Fitting an antibody to an ArsR family regulator

How does an antibody grip a surface that offers more charge than grease? This site on a bacterial transcriptional regulator of the ArsR family is crowded with aspartates and glutamates, mixed with arginines, glutamines and a few aromatic rings. Covering such groups strips away their water, a cost that new interactions have to repay.

The target sequence is: MAKLNDQTLEHVAQRFKILGEPMRLRLLACLQQGERCVQDLVSETGAGQANVSKHLSLMISHGILGRRKEGLHVYYFIADDSVYDLCDLVCESIAEKAEGVQRLFSQAGG

The starting antibody Fv is: VH: EVTLKESGPALVKPTQTLTLTCTFSGFSLSTIGSLVGWIRQPPGKALEWLANIFSNDDKYYNPSLKNRLTISKDTSKNQVVLTMTNMDPVDTATYYCARGDSGIFIVWGQGTMVTVSS VL: DIQMTQSPSSLSASVGDRVTITCLASEDIYKNLAWYQQKPGKAPKLLIYAARRLQSGVPSRFSGSGSGTDYTLTISSLQPEDFATYYCQQNFRRQRTFGGGTKVEIK

Co-folded model of the target and the binder:
């Protein structure tokens, strides 16, 4: 892990803030399959196009996503897949803690 | 359990149209991001992707074959149909359908051998 | 249209060997790469997706790595059941592309 210091604190905090939004996580899950256009992402998430576009733009500006144009269509893709490593780590941690809590209640009840 | 099974003719004459049906169970092609794809493999040769159809009815084709391929689905019957026109002996192959999830083919059918000859 | 070049086309190895197979994409695919195993007469089986993520049920001796255009499948200690043909596949573009395959044979 890179050293966390005064100069890097704001950058690291910003990355976690970007990932701390359910809609952005949903879009990242959709994009795990490869590039998708806005229409596909709207259809897959059930969200409004303006909302989807706003979240995509934010992730583009922070280098998480990339985009490319083909004819009249714009396709979005994962440019920095480290976001998935972070999500997996957090998901595993939450699952392990949930199992531990269940064991404690089972022991306490017993 | 997710299963897919290819059905269609084992023998096709040159210039005829091949119609293959993929019948599946254990998943819904109406779920967001789901897809079914067709892949073929000539005897002793590499896998070749043919077409994908997504739950939202988006369709994508191998560019070298796009003028010959049509893919469609019937979600009420859990079926995906591939049509390939103007068959030639070089199209002799095992044809697979497969469930795609997360952009990859996670469950494959057993395949069906299609021979194109006079 | 993305071309996938897989090497070697075949290799011979002994049980216990470390085996490395490479896959080269004609352009950056941002780790949108899968590896499949296929035994004779059988459908392919997914091993690895997203370049390095192991599919459920796949032994940990299989690993994937790489970024950009260069990707690698490694079998850390080859087992008898690993003699098969291996394919890479890019899922970055809507038009999927498979590599030419690598046949792993017993020495």
């Amino acid at each position: 892990m890179a050293k966390l210091n005064d100069q890097t604190l704001e950058h690291v905090a910003q990355r976690f803030k970007i990932l701390g939004e359910p809609m952005r996580l949903r879009l990242l899950a959709c994009l795990q399959q490869g590039e998708r256009c806005v229409q596909d992402l709207v259809s897959e998430t059930g969200a409004g196009q303006a909302n989807v576009s706003k979240h995509l733009s934010l992730m583009i500006s922070h280098g998480i996503l990339g985009r490319r144009k083909e004819g009249l269509h714009v396709y979005y893709f994962i440019a920095d897949d480290s976001v998935y490593d972070l999500c997996d780590l957090v998901c595993e941690s939450i699952a392990e803690k949930a199992e531990g809590v269940q064991r404690l209640f089972s022991q306490a009840g017993g | 359990e997710v299963t897919l099974k290819e059905s269609g003719p084992a023998l096709v004459k040159p210039t005829q149209t091949l119609t293959l049906t993929c019948t599946f169970s254990g998943f819904s092609l109406s779920t967001i991001g789901s897809l079914v794809g067709w892949i073929r493999q000539p005897p002793g040769k590499a896998l070749e992707w043919l077409a994908n159809i997504f739950s939202n009815d988006d369709k994508y084709y191998n560019p070298s074959l796009k003028n010959r391929l049509t893919i469609s689905k019937d979600t009420s019957k859990n079926q995906v149909v591939l049509t390939m026109t103007n068959m030639d002996p070089v199209d002799t192959a095992t044809y697979y359908c497969a469930r795609g999830d997360s952009g990859i083919f996670i469950v494959w059918g057993q395949g069906t051998m299609v021979t194109v000859s006079s | 249209d993305i071309q996938m070049t897989q090497s070697p086309s075949s290799l011979s190895a002994s049980v216990g060997d470390r085996v490395t197979i490479t896959c080269l994409a004609s352009e950056d695919i941002y780790k949108n790469l899968a590896w499949y195993q296929q035994k004779p007469g059988k459908a392919p089986k997914l091993l690895i997706y997203a370049a390095r993520r192991l599919q459920s049920g796949v032994p940990s001796r299989f690993s994937g790595s790489g970024s950009g255009t260069d990707y690698t499948l490694t079998i850390s200690s080859l087992q008898p059941e690993d003699f098969a043909t291996y394919y890479c596949q890019q899922n970055f573009r809507r038009q999927r592309t498979f590599g030419g395959g690598t046949k792993v044979e017993i020495k």

All structures and binding outcomes here come from computational prediction, not from measurement. Antibody residues carry H: for the heavy chain or L: for the light chain, while target residues have no prefix. Numbering runs sequentially along each chain.

If L:p.Arg53Met and L:p.Arg94Asn were made in the starting design, would binding suffer?

Result: Yes, binding is predicted to suffer, and the starting design stays. L:Arg53 in CDR-L2 lies against Tyr84 and forms salt bridges with Asp85 and Asp88. L:Arg94 in CDR-L3 pairs with Glu35 and hydrogen-bonds to Tyr75. The variant has no reliable pose, so lost charge pairing is only a plausible cause, and neither edit can be singled out.

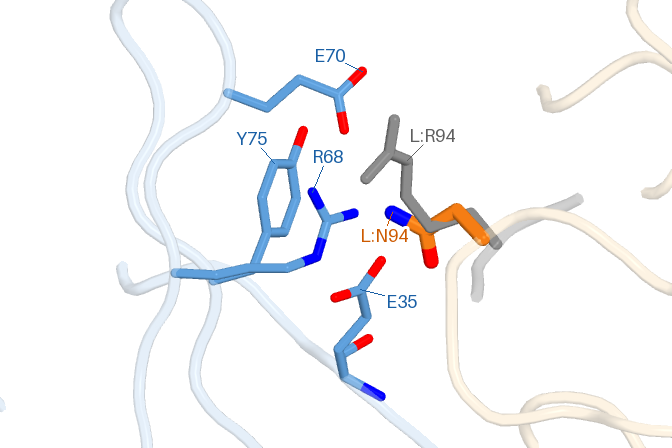
L:p.Arg94Asn is overlaid on the earlier pose near Glu35, Arg68, Glu70 and Tyr75, with the old side chain gray, the new one orange and target residues blue. These views use one predicted model apiece and draw its polar contacts as dashes; a bond that most other predictions lack is treated as absent in the text.

Suppose L:p.Phe92Leu were introduced. What would happen to binding?

Result: It is predicted to improve, and this becomes the best design so far. Both residues at this CDR-L3 position rest on Phe77 and make a backbone hydrogen bond with Glu35, while neighboring L:Arg93 now also packs against Glu35. The smaller leucine may let the loop settle better, although its own contacts do not explain the gain.

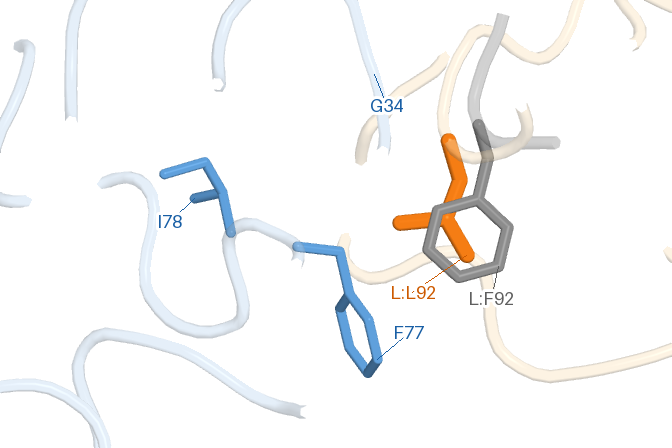
L:p.Phe92Leu is shown with Gly34, Phe77 and Ile78.

Do L:p.Arg93Tyr and L:p.Arg94Ile together reduce binding?

Result: Yes, they reduce predicted binding, and both are dropped. The tyrosine replaces a like-charge encounter with Arg68 by a hydrogen bond, but gives up a salt bridge to Glu35. The isoleucine loses the bonds that L:Arg94 makes here with Glu70 and Tyr75. These losses seem to outweigh any relief from repulsion.

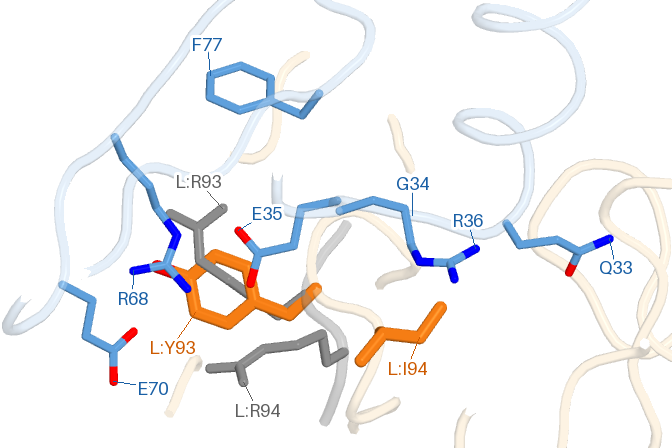
L:p.Arg93Tyr and L:p.Arg94Ile are shown near Glu35, Arg68, Glu70 and Phe77.

How do H:p.Gly103Ala and H:p.Ile104Gly alter the interaction?

Result: The modelled interaction is diminished, and neither edit is kept. In CDR-H3, the backbone of H:Gly103 hydrogen-bonds to Gln32 and Gln33, whereas alanine only grazes Gln33. H:Ile104 has no steady contact to lose. Other contacts shift too, and the lost backbone bonds are a likely but unisolated cause.

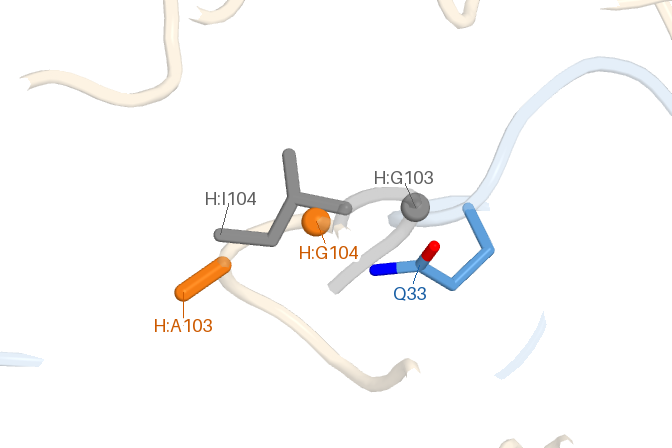
H:p.Gly103Ala and H:p.Ile104Gly appear beside Gln33, with the old binder overlaid on the new pose.

Does binding survive L:p.Arg93Pro intact?

Result: No, predicted binding weakens sharply, so the arginine stays. L:Arg93 packs against Glu35 and Arg68 and forms a salt bridge with the former. The variant cannot be placed with confidence. Proline removes the charge and constrains the backbone, which may disturb the contacting residues on both sides.

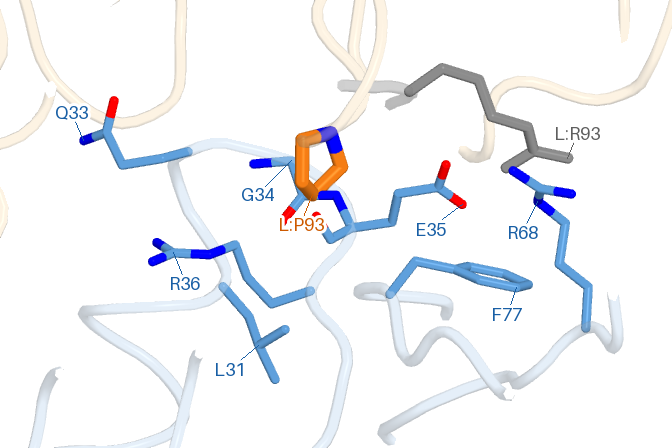
L:p.Arg93Pro is overlaid on the earlier pose near Glu35, Arg68 and Phe77.

Does H:p.Ile32Val leave binding intact?

Result: No, it impairs computed binding and is set aside. H:Ile32 in CDR-H1 reaches both Arg26 and Glu44, but valine, one carbon smaller, reaches only Glu44. H:Asn56 also loses its packing on Glu44, suggesting that the longer side chain helps seat this whole patch.

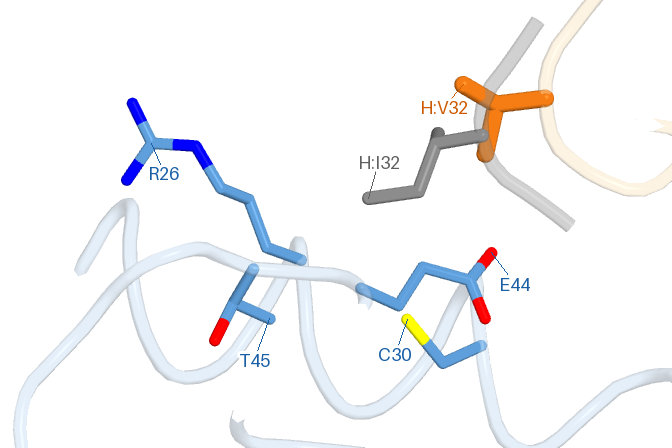
H:p.Ile32Val is shown with Arg26, Cys30, Glu44 and Thr45.

If H:p.Asn56Asp were made, would binding suffer?

Result: Yes, binding is predicted to suffer greatly, and the edit is discarded. H:Asn56 in CDR-H2 touches Glu44 and hydrogen-bonds to it, while the variant finds no dependable pose. Aspartate has nearly the same shape but exchanges a hydrogen-bond donor for a negative charge, which probably repels Glu44.

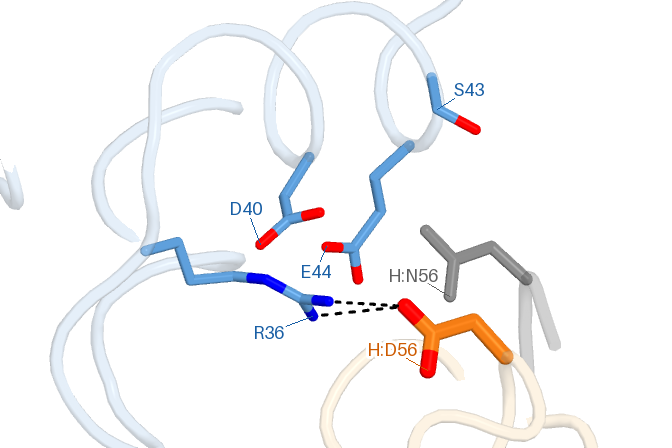
H:p.Asn56Asp is shown with Arg36, Asp40, Ser43 and Glu44.

Suppose H:p.Ile104Ala were introduced. What would happen to binding?

Result: It is expected to improve, and the edit joins L:p.Phe92Leu in the best design so far. Isoleucine makes no lasting target contact and alanine merely brushes Gln33, so the benefit is probably indirect. Elsewhere, L:Arg52 gains a salt bridge to Asp81, L:Arg53 packs against Tyr84, and H:Asp58 no longer sits close to the like-charged Glu44.

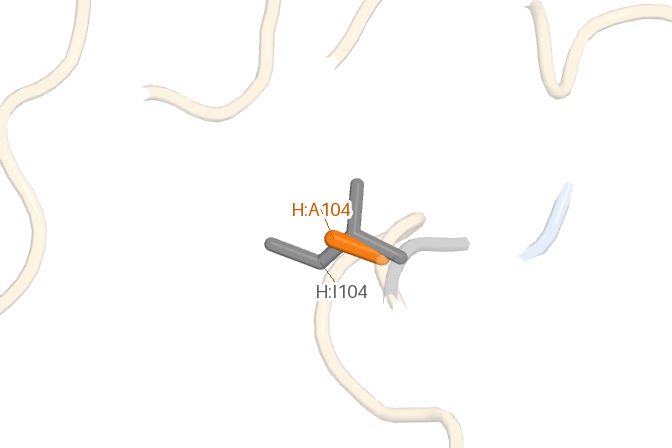
H:p.Ile104Ala is shown, with no target residue near enough to draw.

Does H:p.Ile106Val reduce binding?

Result: No, predicted binding holds, but without a gain the edit is not carried forward. Neither side chain at this CDR-H3 position steadily contacts the target. That may be why the trim that is costly at H:Ile32 passes unnoticed here.

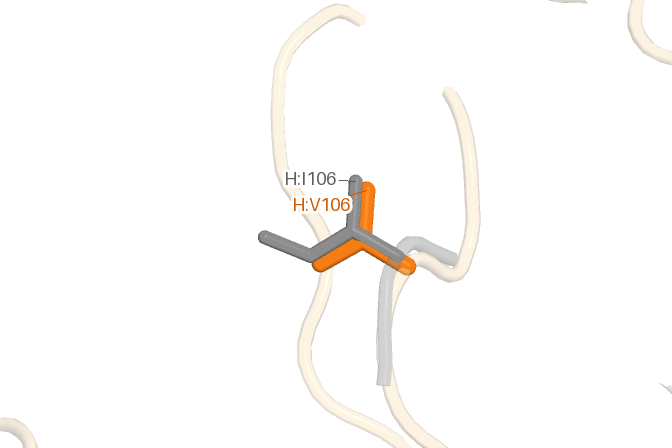
H:p.Ile106Val is shown, with no target residue within drawing range.

How does L:p.Lys31Asn alter the interaction?

Result: It leaves the modelled interaction about the same, and lysine stays. This CDR-L1 position keeps its packing on Asp81 and trades a salt bridge for a hydrogen bond. A neutral polar partner apparently serves Asp81 about as well.

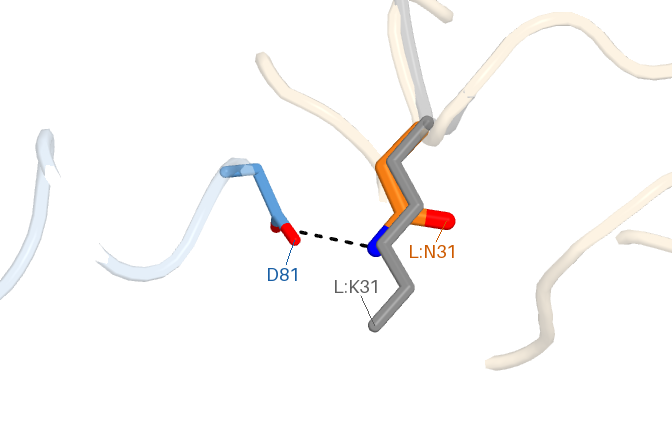
L:p.Lys31Asn is shown beside Asp81.

Does binding survive L:p.Arg52Asn intact?

Result: Yes, it is predicted to stay essentially intact, and the best design so far is unchanged. Asparagine gives up salt bridges from CDR-L2 to Asp81 and Asp85, while L:Arg53 gains packing on Asp85. The neighbor may compensate, or those bridges may hardly repay the water they displace.

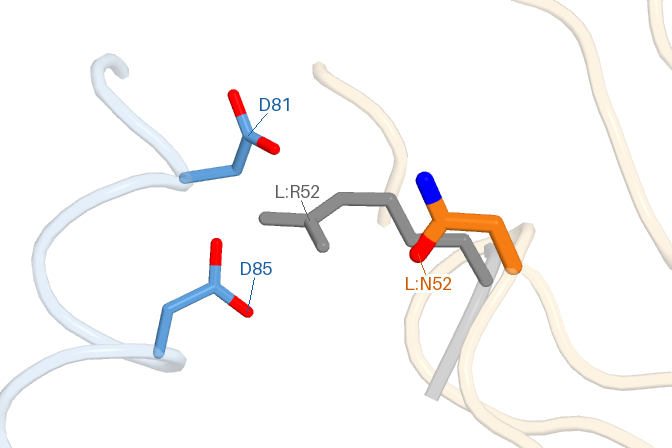
L:p.Arg52Asn is shown with Asp81 and Asp85.

Does H:p.Asp58Glu leave binding intact?

Result: Yes, computed binding is essentially untouched, and the edit is not adopted. Either acid at this CDR-H2 position pairs with Arg36 while lying against the negative Asp40. Lengthening the side chain seems to preserve the balance of attraction and repulsion.

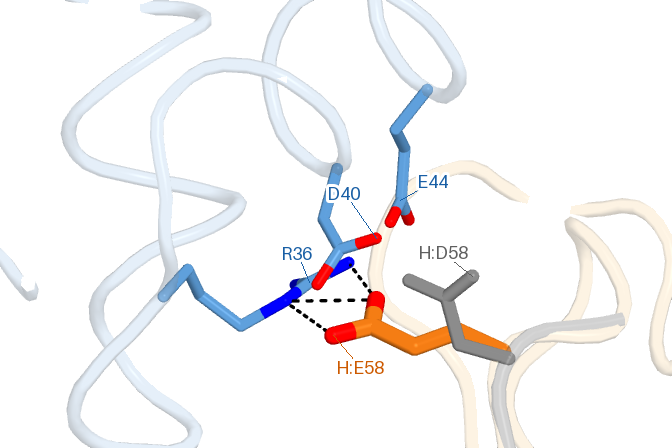
H:p.Asp58Glu is shown with Arg36, Asp40 and Glu44.

If L:p.Asn91Gln and L:p.Arg94Asn were made, would binding suffer?

Result: Yes, predicted binding suffers, and both edits are left behind. L:Asn91 and its replacement only skim the target around Gln33 and Gly34. L:Arg94, however, surrenders salt bridges to Glu35 and Glu70 and its hold on Tyr75 for a hydrogen bond to the Glu35 backbone. That looks like the greater loss, though the edits are not tested apart.

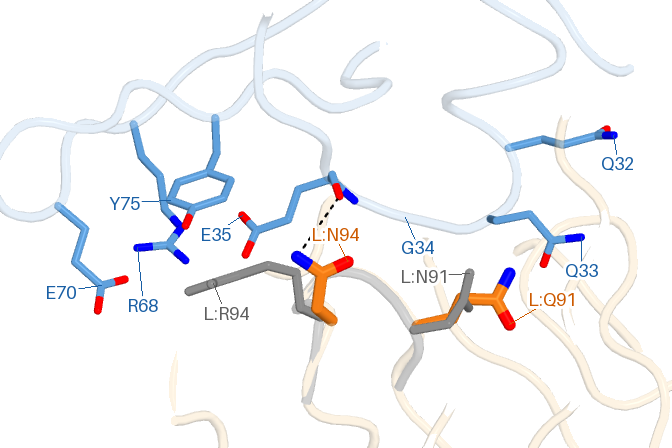
L:p.Asn91Gln and L:p.Arg94Asn are shown near Gln33, Gly34, Glu35, Glu70 and Tyr75.

Suppose L:p.Arg93Pro were introduced with H:Ala104 now in place. What would happen to binding?

Result: It is again predicted to weaken severely, and the edit is dropped. The arginine contacts Glu35 and Arg68 as before, and the proline variant again lacks a trustworthy pose. The change in CDR-H3 evidently offers no rescue.

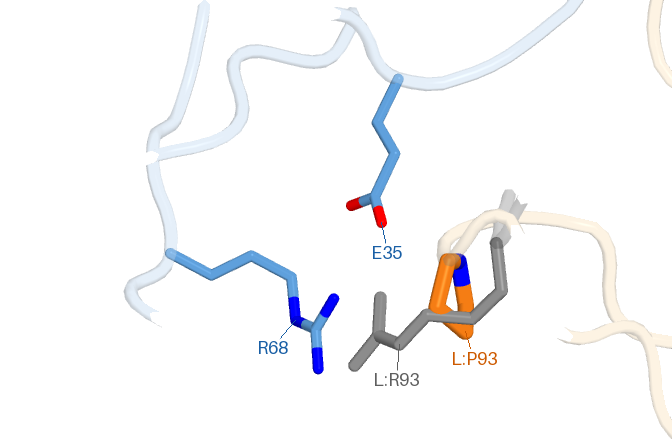
L:p.Arg93Pro is shown with Glu35 and Arg68.

Does L:p.Arg93Asn reduce binding?

Result: Yes, it reduces modelled binding, so arginine remains. Asparagine loses the Glu35 salt bridge and scarcely reaches Glu35 or Arg68, although L:Glu27 now pairs with Arg68. The penalty is smaller than with proline, suggesting that both the side chain and backbone freedom matter.

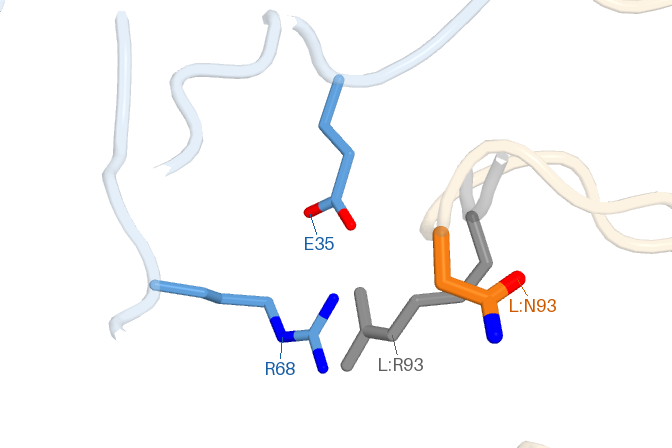
L:p.Arg93Asn is shown with Glu35 and Arg68.

How does H:p.Gly103Ala on its own alter the interaction?

Result: The predicted interaction is greatly diminished, and glycine stays. H:Gly103 bonds backbone to backbone with Gln32, and the variant has no convincing pose. A methyl group may obstruct that close approach or disfavor the loop shape it needs. The earlier pairing with H:Gly104 costs less, perhaps because an adjacent glycine restores some flexibility.

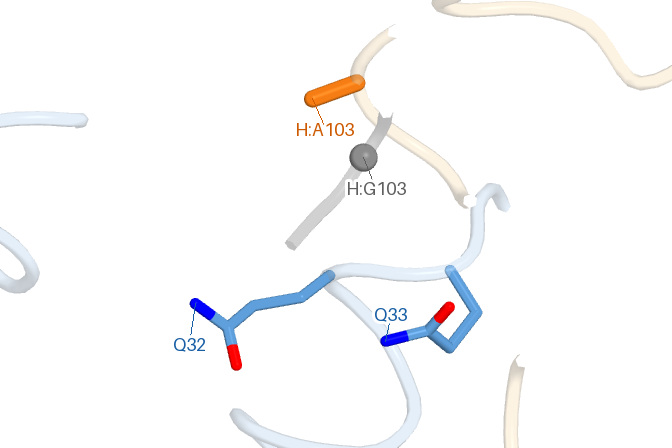
H:p.Gly103Ala is shown with Gln32 and Gln33.

Does binding survive H:p.Asp58Ala and H:p.Asp101Leu intact?

Result: Yes, and it is predicted to improve, so both edits are kept. H:Ala58 loses the Arg36 salt bridge but also escapes the like-charge contact with Asp40. In CDR-H3, H:Leu101 only grazes Gln33, as the aspartate does. Shedding two negative charges plausibly suits this acidic site, but neither edit can take the credit alone.

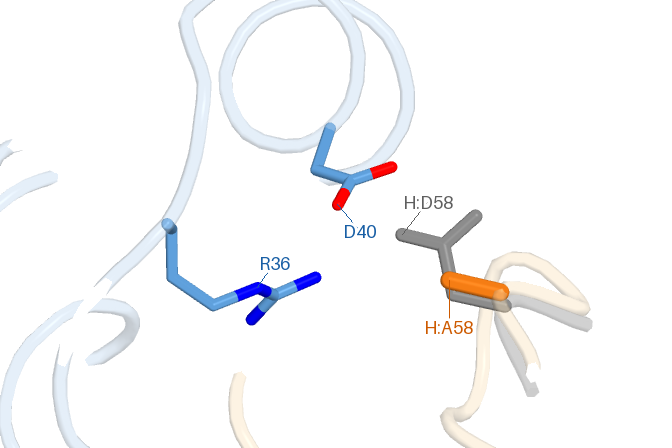
H:p.Asp58Ala is shown with Arg36 and Asp40.

The best design overall carries L:p.Phe92Leu, H:p.Ile104Ala, H:p.Asp58Ala and H:p.Asp101Leu. Its predicted binding is far better than that of the start, and its interface is modelled with moderate confidence.

Its sequence is: VH: EVTLKESGPALVKPTQTLTLTCTFSGFSLSTIGSLVGWIRQPPGKALEWLANIFSNDAKYYNPSLKNRLTISKDTSKNQVVLTMTNMDPVDTATYYCARGLSGAFIVWGQGTMVTVSS VL: DIQMTQSPSSLSASVGDRVTITCLASEDIYKNLAWYQQKPGKAPKLLIYAARRLQSGVPSRFSGSGSGTDYTLTISSLQPEDFATYYCQQNLRRQRTFGGGTKVEIK

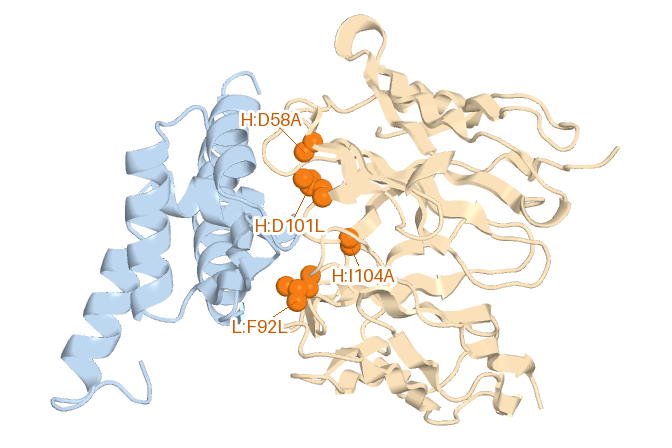
The final complex shows the target in pale blue and the binder in pale orange, with side chains that differ from the start as orange spheres.

What, then, does this target want? On the light chain, the predictions favor long positive side chains at L:Arg93 and probably L:Arg94, facing the Glu35 and Glu70 patch despite nearby Arg68. They prefer L:Leu92 to phenylalanine against Phe77. The contacts around Asp81 are more forgiving, since either L:Lys31 or L:Arg52 can become asparagine.

On the heavy chain, the predictions favor the full reach of H:Ile32 toward Arg26, a neutral amide at H:Asn56 beside Glu44, and H:Gly103 against the Gln32 backbone, followed by a small H:Ala104. They also favor replacing H:Asp58 and H:Asp101 together with uncharged residues. The changes they disfavor most are an acid in place of H:Asn56, proline in place of L:Arg93, and even a methyl group added to H:Gly103.